# Sequence changes in an antibody Fv against a PIN domain-containing protein from *Sporolactobacillus terrae*

Target, PIN domain-containing protein: MKYKIIVDTNVFIHYFFDGDEASSYLIDHIDDFGRFLFSHNTIGELLYILKKISHEYQFTNEDIEDILHSAVDMFLYGKSVSTKLITVDELPVIRDPDDQMFVELAYAGNADYISSDDKRSGLFDLENAPFSCYTPKEFIKDKQ

Starting Fv, heavy chain variable domain (HC) and light chain variable domain (LC): VH: EVQLVQSGAEVKKPGASVKVSCKASGYTFTENHAHWVRQAPGQGLEWMGRILFFTGITNYAQKFQGRVTMTRDTSISTAYMELSRLRSDDTAVYYCARVDMIYWGQGTLVTVSS VL: QSVLTQPPSVSEAPRQRVTISCSGSSSLMGSLDIHWYQQLPGKAPKLLIYYDYVRQAGVSDRFSGSKSGTSASLAISGLQSEDEADYYCAAWDKSTNQYVFGGGTKLTVL

Residues are numbered sequentially along each chain, not by an antibody numbering scheme. No binding was measured: both the structures and the effects described here are computed by a structure prediction model.

The modelled site on the target is mostly helical. It includes an aromatic stretch, Tyr15 to Phe17, followed by a turn at Gly19 and Asp20. Beside these lie Glu21 to Tyr25, the segment around His29, a patch from Tyr57 to Tyr77, and a C-terminal helix carrying Lys137 and Lys141.

In the starting Fv, HC covers the aromatic stretch and the turn. HC Arg50 hydrogen-bonds to the backbone of target Gly19, and HC Phe54 rests on target Phe16 and Ser70. LC covers the C-terminal helix, where LC Asp33 and LC Asp52 form salt bridges with target lysines. Each design below carries one or two changes and is compared with the working design, the best found up to that point.

## 1. HC His33→Leu

This design replaces HC His33, in CDR-H1, with leucine. It is predicted to bind more tightly than the starting Fv and becomes the working design. His33 makes only marginal contact with target Gly19 and Ser24, whereas Leu33 settles against Ser24. Nearby, HC Arg50 and HC Leu52 gain contact with target Gly19 and Phe17, although HC Asn32 loses a hydrogen bond to Ser24. A plausible reason is that a nonpolar side chain suits this close-packed spot better than a polar imidazole.

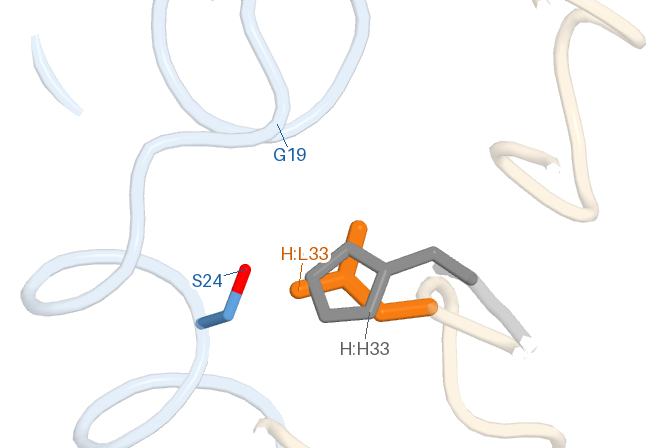
HC His33→Leu near target Gly19 and Ser24, with the old side chain gray, the new one orange and the target's residues blue. In every panel, a dashed line is a polar contact in that particular model; only those that persist from model to model count as bonds in the text.

## 2. HC Thr55→Pro / HC Val99→Ser

The changes fall in CDR-H2 and CDR-H3. Together they make the modelled interaction much weaker, and the working design stays as it was. The side chain of Thr55 hydrogen-bonds to the backbone of target Phe16; proline, which has no hydroxyl, keeps only the contacts with Phe17, Phe59 and Ile67. At the other position, Val99 lies against target His29, while Ser99 hardly reaches it. Both changes give something up, and this design cannot divide the loss between them.

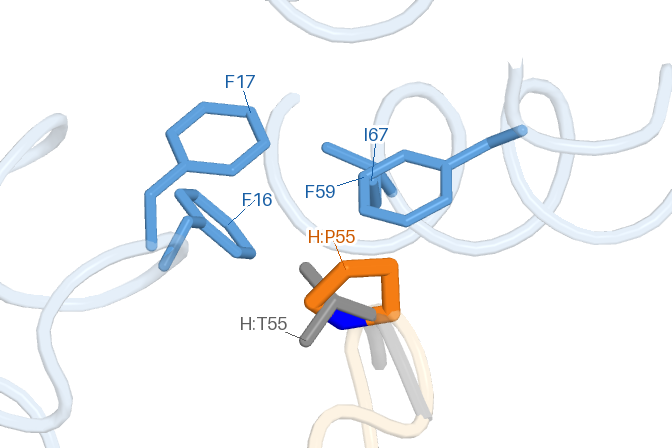
HC Thr55→Pro with target Phe16, Phe17, Phe59 and Ile67.

## 3. HC Arg50→Tyr

Here the arginine of CDR-H2 becomes tyrosine. The design is computed to be strongly unfavorable and is not carried forward. In the working design, the Arg50 side chain hydrogen-bonds to the backbone of target Asp18 and Gly19 and also lies against Gly19. The model does not place Tyr50 reliably, so no replacement contacts can be read. The likely cost is the loss of a long, positively charged side chain that can make several hydrogen bonds at this turn.

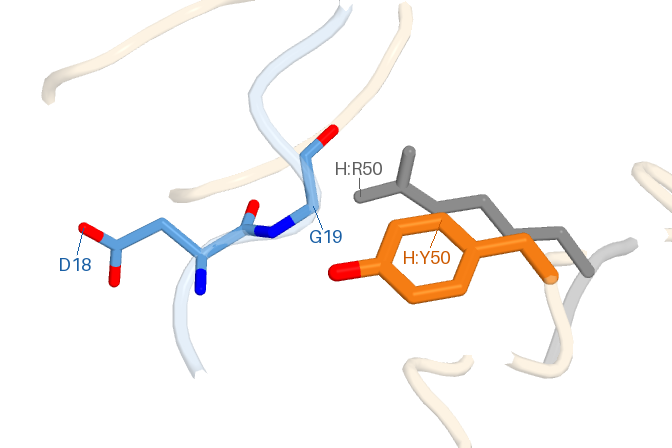
HC Arg50→Tyr with target Asp18 and Gly19.

## 4. LC Asp33→Glu / LC Tyr53→Asp

Both light-chain changes, in CDR-L1 and CDR-L2, face the target's lysines. The pair is predicted to bind more weakly, so the working design is retained. Glu33 keeps the salt bridge and the contact that Asp33 makes with target Lys137. Tyr53 rests on target Lys141, and Asp53 exchanges that contact for a salt bridge. On paper the contacts look well preserved, so they do not explain the result, nor do they show which change is responsible.

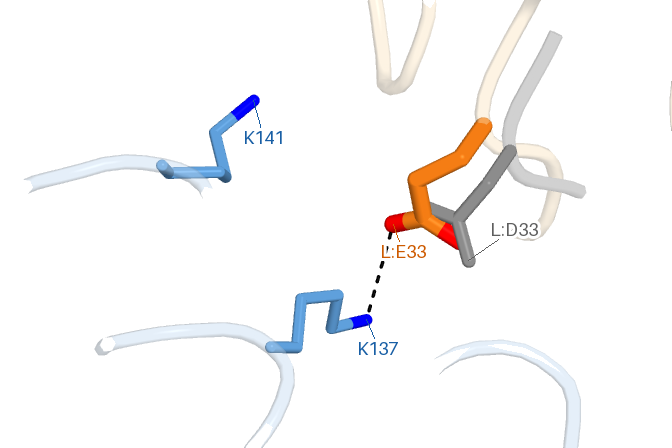
LC Asp33→Glu with target Lys137 and Lys141.

## 5. HC Thr30→Val / HC Leu52→Trp

One change is in CDR-H1 and the other in CDR-H2. The modelled interaction gets much weaker, and neither change is kept. Val30 gains contact with target Asp28, which Thr30 only grazes. Trp52 still covers target Phe17 and Gly19, as Leu52 does, and adds Asp18. Around them, however, HC Arg50 loses its hydrogen bond to the Gly19 backbone and HC Leu33 loses Ser24. The bulk of tryptophan may disturb these neighbors, though the pairing leaves that unproven.

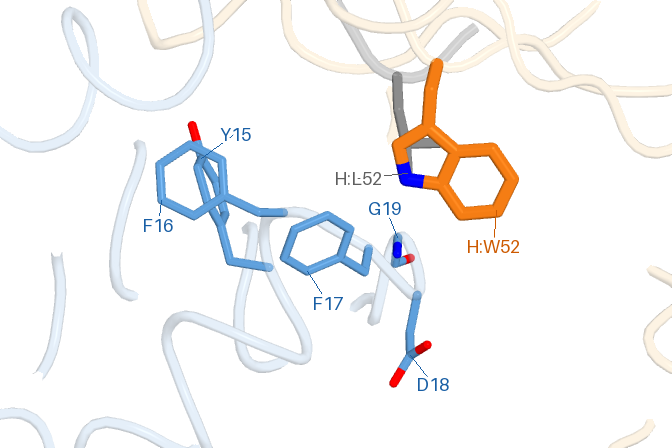
HC Leu52→Trp with target Tyr15, Phe16, Phe17, Asp18 and Gly19.

## 6. HC Leu52→Tyr / LC Tyr51→Phe

This design changes one residue in CDR-H2 and one in CDR-L2. It is computed to be strongly unfavorable, and the working design does not change. Leu52 sits against target Phe17 and Gly19. LC Tyr51 touches Glu21, Ala22, Ile140 and Lys141, and its side chain hydrogen-bonds to the Ala22 backbone. Neither new side chain is positioned with confidence. Phenylalanine cannot make the tyrosine's hydroxyl hydrogen bond, which may contribute, but the two effects cannot be separated.

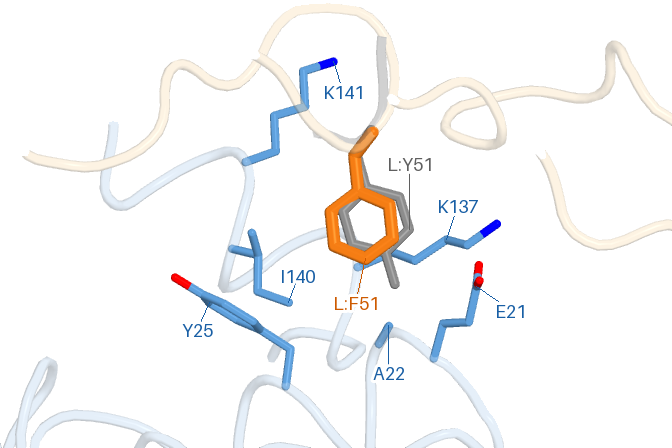
LC Tyr51→Phe with target Glu21, Ala22, Tyr25, Lys137, Ile140 and Lys141.

## 7. HC Ile57→Gly / LC Asp33→Trp

The first change is in CDR-H2, the second in CDR-L1. Together they are predicted to bind much more weakly, and the working design stands. Ile57 lies against target Phe17 and Phe59; glycine, with no side chain beyond hydrogen, leaves no lasting contact there. Trp33 spreads over target Lys137 and Lys141 but gives up the salt bridge that Asp33 makes with Lys137. Lost nonpolar contact and lost charge pairing are both reasonable suspects, and neither is isolated.

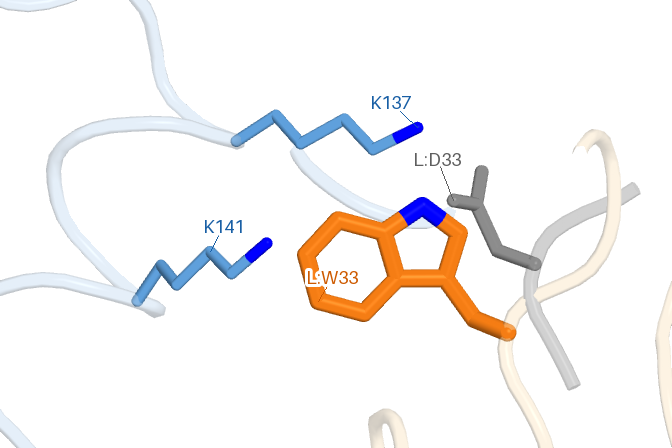
LC Asp33→Trp with target Lys137 and Lys141.

## 8. LC Tyr53→Asp

This CDR-L2 change, seen earlier alongside LC Asp33→Glu, now stands alone. The modelled interaction gets weaker, so Tyr53 remains. The change by itself is therefore unfavorable, whatever Glu33 adds. Tyr53 rests on target Lys141, while Asp53 forms a salt bridge with it, and the backbone of LC Tyr51 gains a hydrogen bond to the same lysine. The extra charge pairing apparently does not repay the loss of the larger aromatic surface.

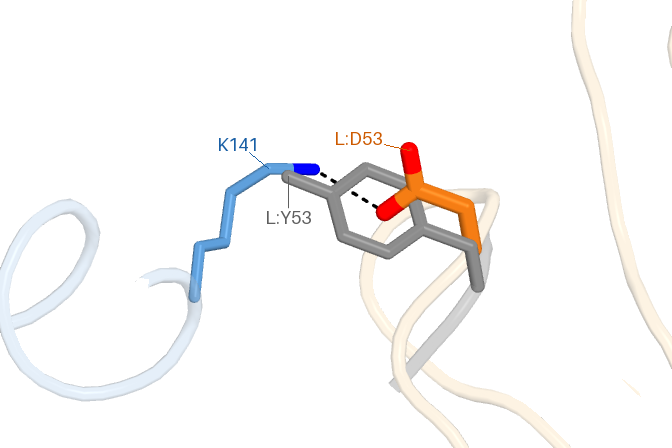
LC Tyr53→Asp with target Lys141.

## 9. LC Val54→Thr

Valine 54, also in CDR-L2, becomes threonine, a side chain of similar size but greater polarity. The design is predicted to bind more weakly and is set aside. Val54 touches target Lys141 and Gln144. Thr54 stays with Gln144 and adds a hydrogen bond to it, but leaves Lys141. One inference is that nonpolar contact with the long lysine side chain is worth more here than a new polar contact with Gln144.

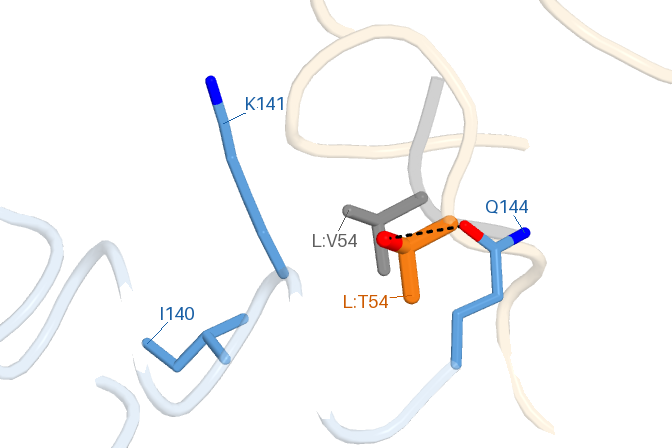
LC Val54→Thr with target Ile140, Lys141 and Gln144.

## 10. HC Phe54→Tyr

The change adds a hydroxyl to the aromatic ring at this CDR-H2 position. It is computed to be unfavorable, and Phe54 stays in the working design. Both side chains lie against target Tyr15, Phe16 and Ser70, so the residue's own contacts do not explain the result. Elsewhere, HC Arg72 loses its salt bridge with target Asp63, and HC Thr74 moves off Asp66. The added polar group may simply be a poor fit among mainly aromatic neighbors.

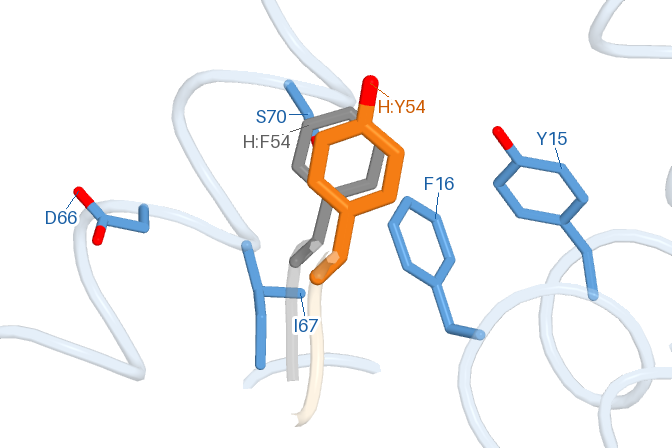
HC Phe54→Tyr with target Tyr15, Phe16, Asp66, Ile67 and Ser70.

## 11. HC Val99→Ser

This CDR-H3 change, previously paired with HC Thr55→Pro, is made alone. The modelled interaction gets much weaker, and Val99 is retained. Serine on its own is thus enough for a large loss, though Pro55 may still have added to the earlier one. Val99 covers target His29; Ser99 leaves it and only skims Asp28. HC Ile102 also loses contact with target Tyr25. The smaller, more polar side chain probably fills this spot less well.

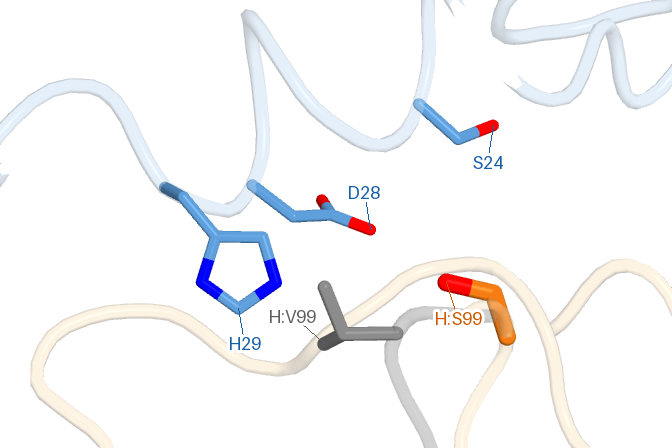
HC Val99→Ser with target Ser24, Asp28 and His29.

## 12. HC Asn32→Lys / HC Val99→Ile

A CDR-H1 change is combined with one in CDR-H3. The pair is predicted to bind much more weakly, and the working design is unchanged. Asn32 touches target Tyr15 and hydrogen-bonds through its side chain to that residue's backbone, while its own backbone bonds to Asp28. Lys32 gives up both bonds, touching Tyr15 and Phe16 and bonding to Ser70 instead. Ile99 keeps His29 and adds Asp28. The lost Asn32 hydrogen bonds are the clearer deficit, but the changes are not tested separately.

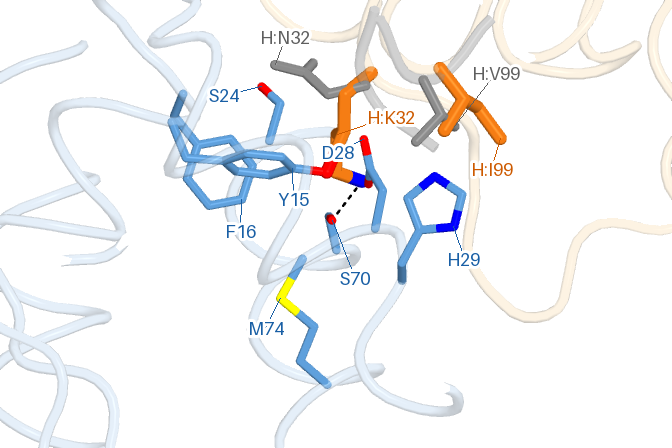
HC Asn32→Lys and HC Val99→Ile with target Tyr15, Phe16, Ser24, Asp28, His29, Ser70 and Met74.

## 13. HC Arg50→Lys / HC Tyr103→Trp

Position 50 of CDR-H2 changes again, here with a neighbor in CDR-H3. The design is computed to be strongly unfavorable, so both original residues stay. Lys50 preserves the side-chain hydrogen bonds to the backbone of target Asp18 and Gly19 but no longer lies against Gly19. Residue 103 is at the edge of target His29 with either side chain. Lysine's slimmer end group may cover the turn less well than arginine's, although Trp103 could share the blame.

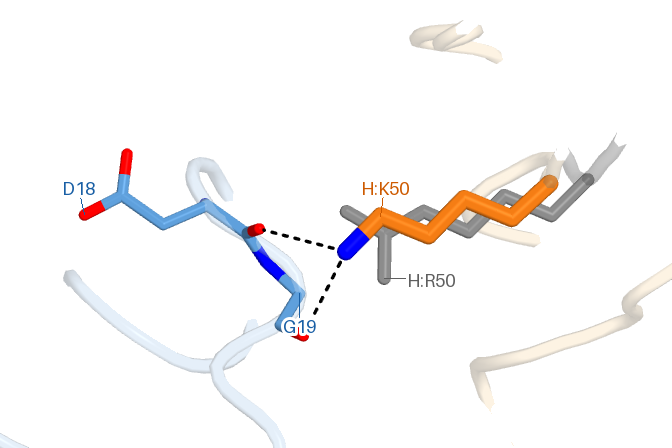
HC Arg50→Lys with target Asp18 and Gly19.

## 14. HC Ile57→Phe / LC Lys94→His

These changes lie in CDR-H2 and CDR-L3. The modelled interaction gets much weaker, and the working design is kept. Ile57 sits against target Phe17 and Phe59, and LC Lys94 forms a salt bridge with target Asp20. Neither replacement is placed dependably, so their contacts cannot be compared. Histidine is a less reliable positive charge than lysine, which could weaken the pairing with Asp20, but the contribution of Phe57 remains unknown.

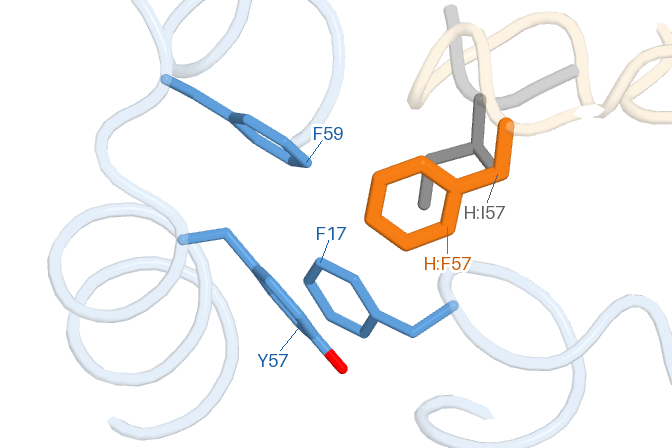
HC Ile57→Phe with target Phe17, Tyr57 and Phe59.

## 15. HC Val99→Ser / HC Asp100→Val

Serine returns at position 99, this time with valine beside it in CDR-H3. The pair is predicted to bind more tightly and becomes the new working design. Ser99 now hydrogen-bonds to target His29. Asp100 touches target Glu21 and Tyr25 with its negative charge near that of Glu21; Val100 keeps both contacts without the charge. Relief of this repulsion is a likely reason. Since Ser99 alone is strongly unfavorable, the gain depends on the combination, and Val100 alone is untested.

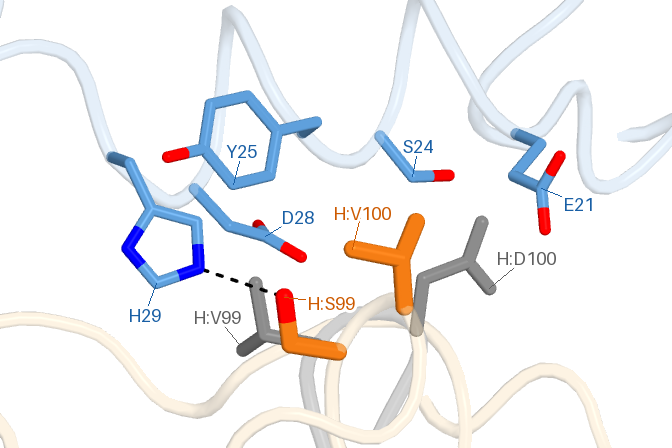
HC Asp100→Val and HC Val99→Ser with target Glu21, Ser24, Tyr25, Asp28 and His29.

## 16. HC Leu33→Ile / LC Tyr53→Phe

Against the new working design, one change falls in CDR-H1 and the other in CDR-L2. Together they are computed to be unfavorable, and neither is adopted. Ile33 touches target Gly19 and Ser24 just as Leu33 does, and Phe53 stays on Lys141 like Tyr53. The visible losses are elsewhere: LC Asp33 gives up its contact with target Lys137 and its salt bridge with Lys141. Why these mild substitutions would cause that is not evident from the contacts.

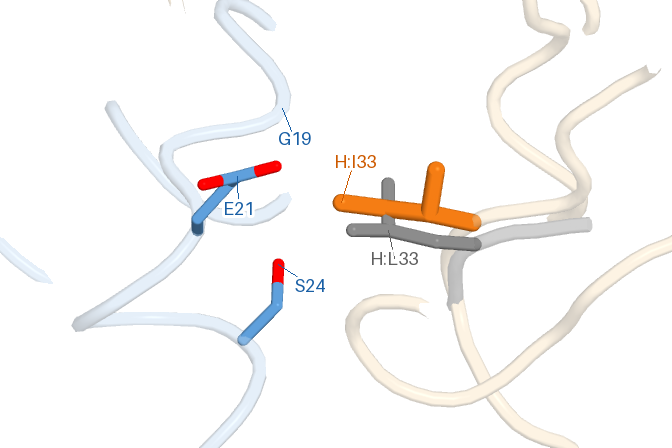
HC Leu33→Ile with target Gly19, Glu21 and Ser24.

## 17. HC Arg50→His

The CDR-H2 arginine becomes histidine. The design is predicted to bind more weakly, leaving the working design in place. Arg50 hydrogen-bonds to the backbone of target Asp18 and Gly19 and lies against Gly19, but His50 holds no lasting contact with the target. Nearby, HC Asn32 loses its hydrogen bond to target Ser24, and HC Leu33 also moves away from that residue. The shorter side chain probably cannot replace arginine's reach.

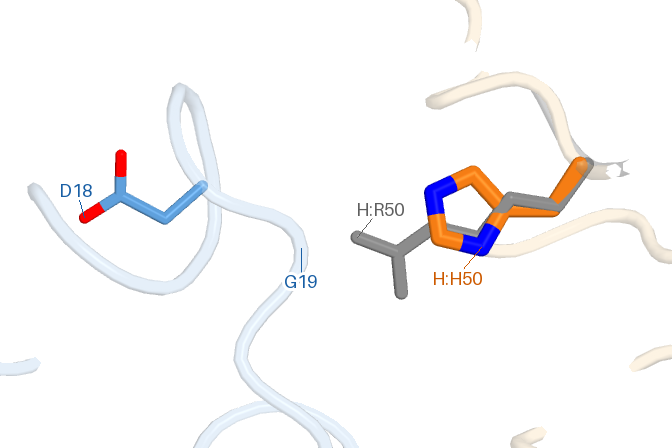
HC Arg50→His with target Asp18 and Gly19.

## The best design and what this target wants

The best design is the one from section 15. It differs from the starting Fv by HC His33→Leu, HC Val99→Ser and HC Asp100→Val, and is predicted to bind far more tightly.

Final Fv, HC and LC: VH: EVQLVQSGAEVKKPGASVKVSCKASGYTFTENLAHWVRQAPGQGLEWMGRILFFTGITNYAQKFQGRVTMTRDTSISTAYMELSRLRSDDTAVYYCARSVMIYWGQGTLVTVSS VL: QSVLTQPPSVSEAPRQRVTISCSGSSSLMGSLDIHWYQQLPGKAPKLLIYYDYVRQAGVSDRFSGSKSGTSASLAISGLQSEDEADYYCAAWDKSTNQYVFGGGTKLTVL

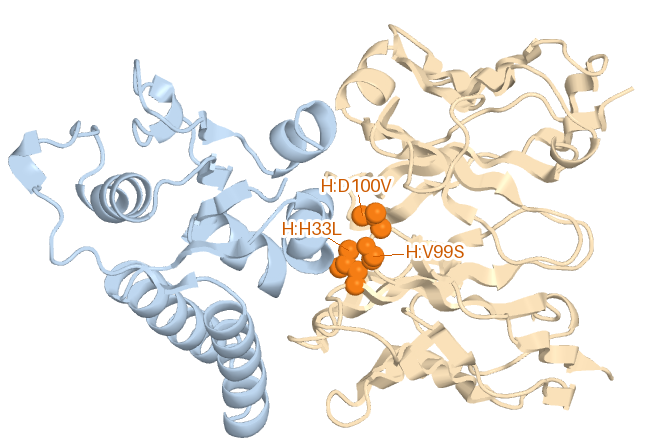
The whole final complex, with the target pale blue, the binder pale orange and the side chains that differ from the start shown as orange spheres.

At the turn formed by target Asp18 and Gly19, the predictions favor arginine at HC 50. Tyrosine and histidine are each unfavorable alone, and lysine is unfavorable in a pair. Beside it, HC 33 favors leucine over histidine; isoleucine appears only in an unfavorable pair.

The target's aromatic surface calls for nonpolar side chains of the right size. Phenylalanine is favored over tyrosine at HC 54. Leucine at HC 52 and isoleucine at HC 57 are the safer choices, since every replacement tried there does badly, though always in company with another change.

Around target Glu21 and His29, HC 99 and HC 100 should be chosen together. An acid at HC 100 is best avoided near Glu21, and serine at HC 99 is favored only in combination with valine at HC 100.

On the C-terminal helix, LC Asp33 supplies negative charge to the target's lysines. More acid is not automatically better: at LC 53, tyrosine is favored over aspartate. Valine is likewise favored over threonine at LC 54. Keeping LC Tyr51, and LC Lys94 opposite target Asp20, is prudent, but the evidence for each comes only from paired changes.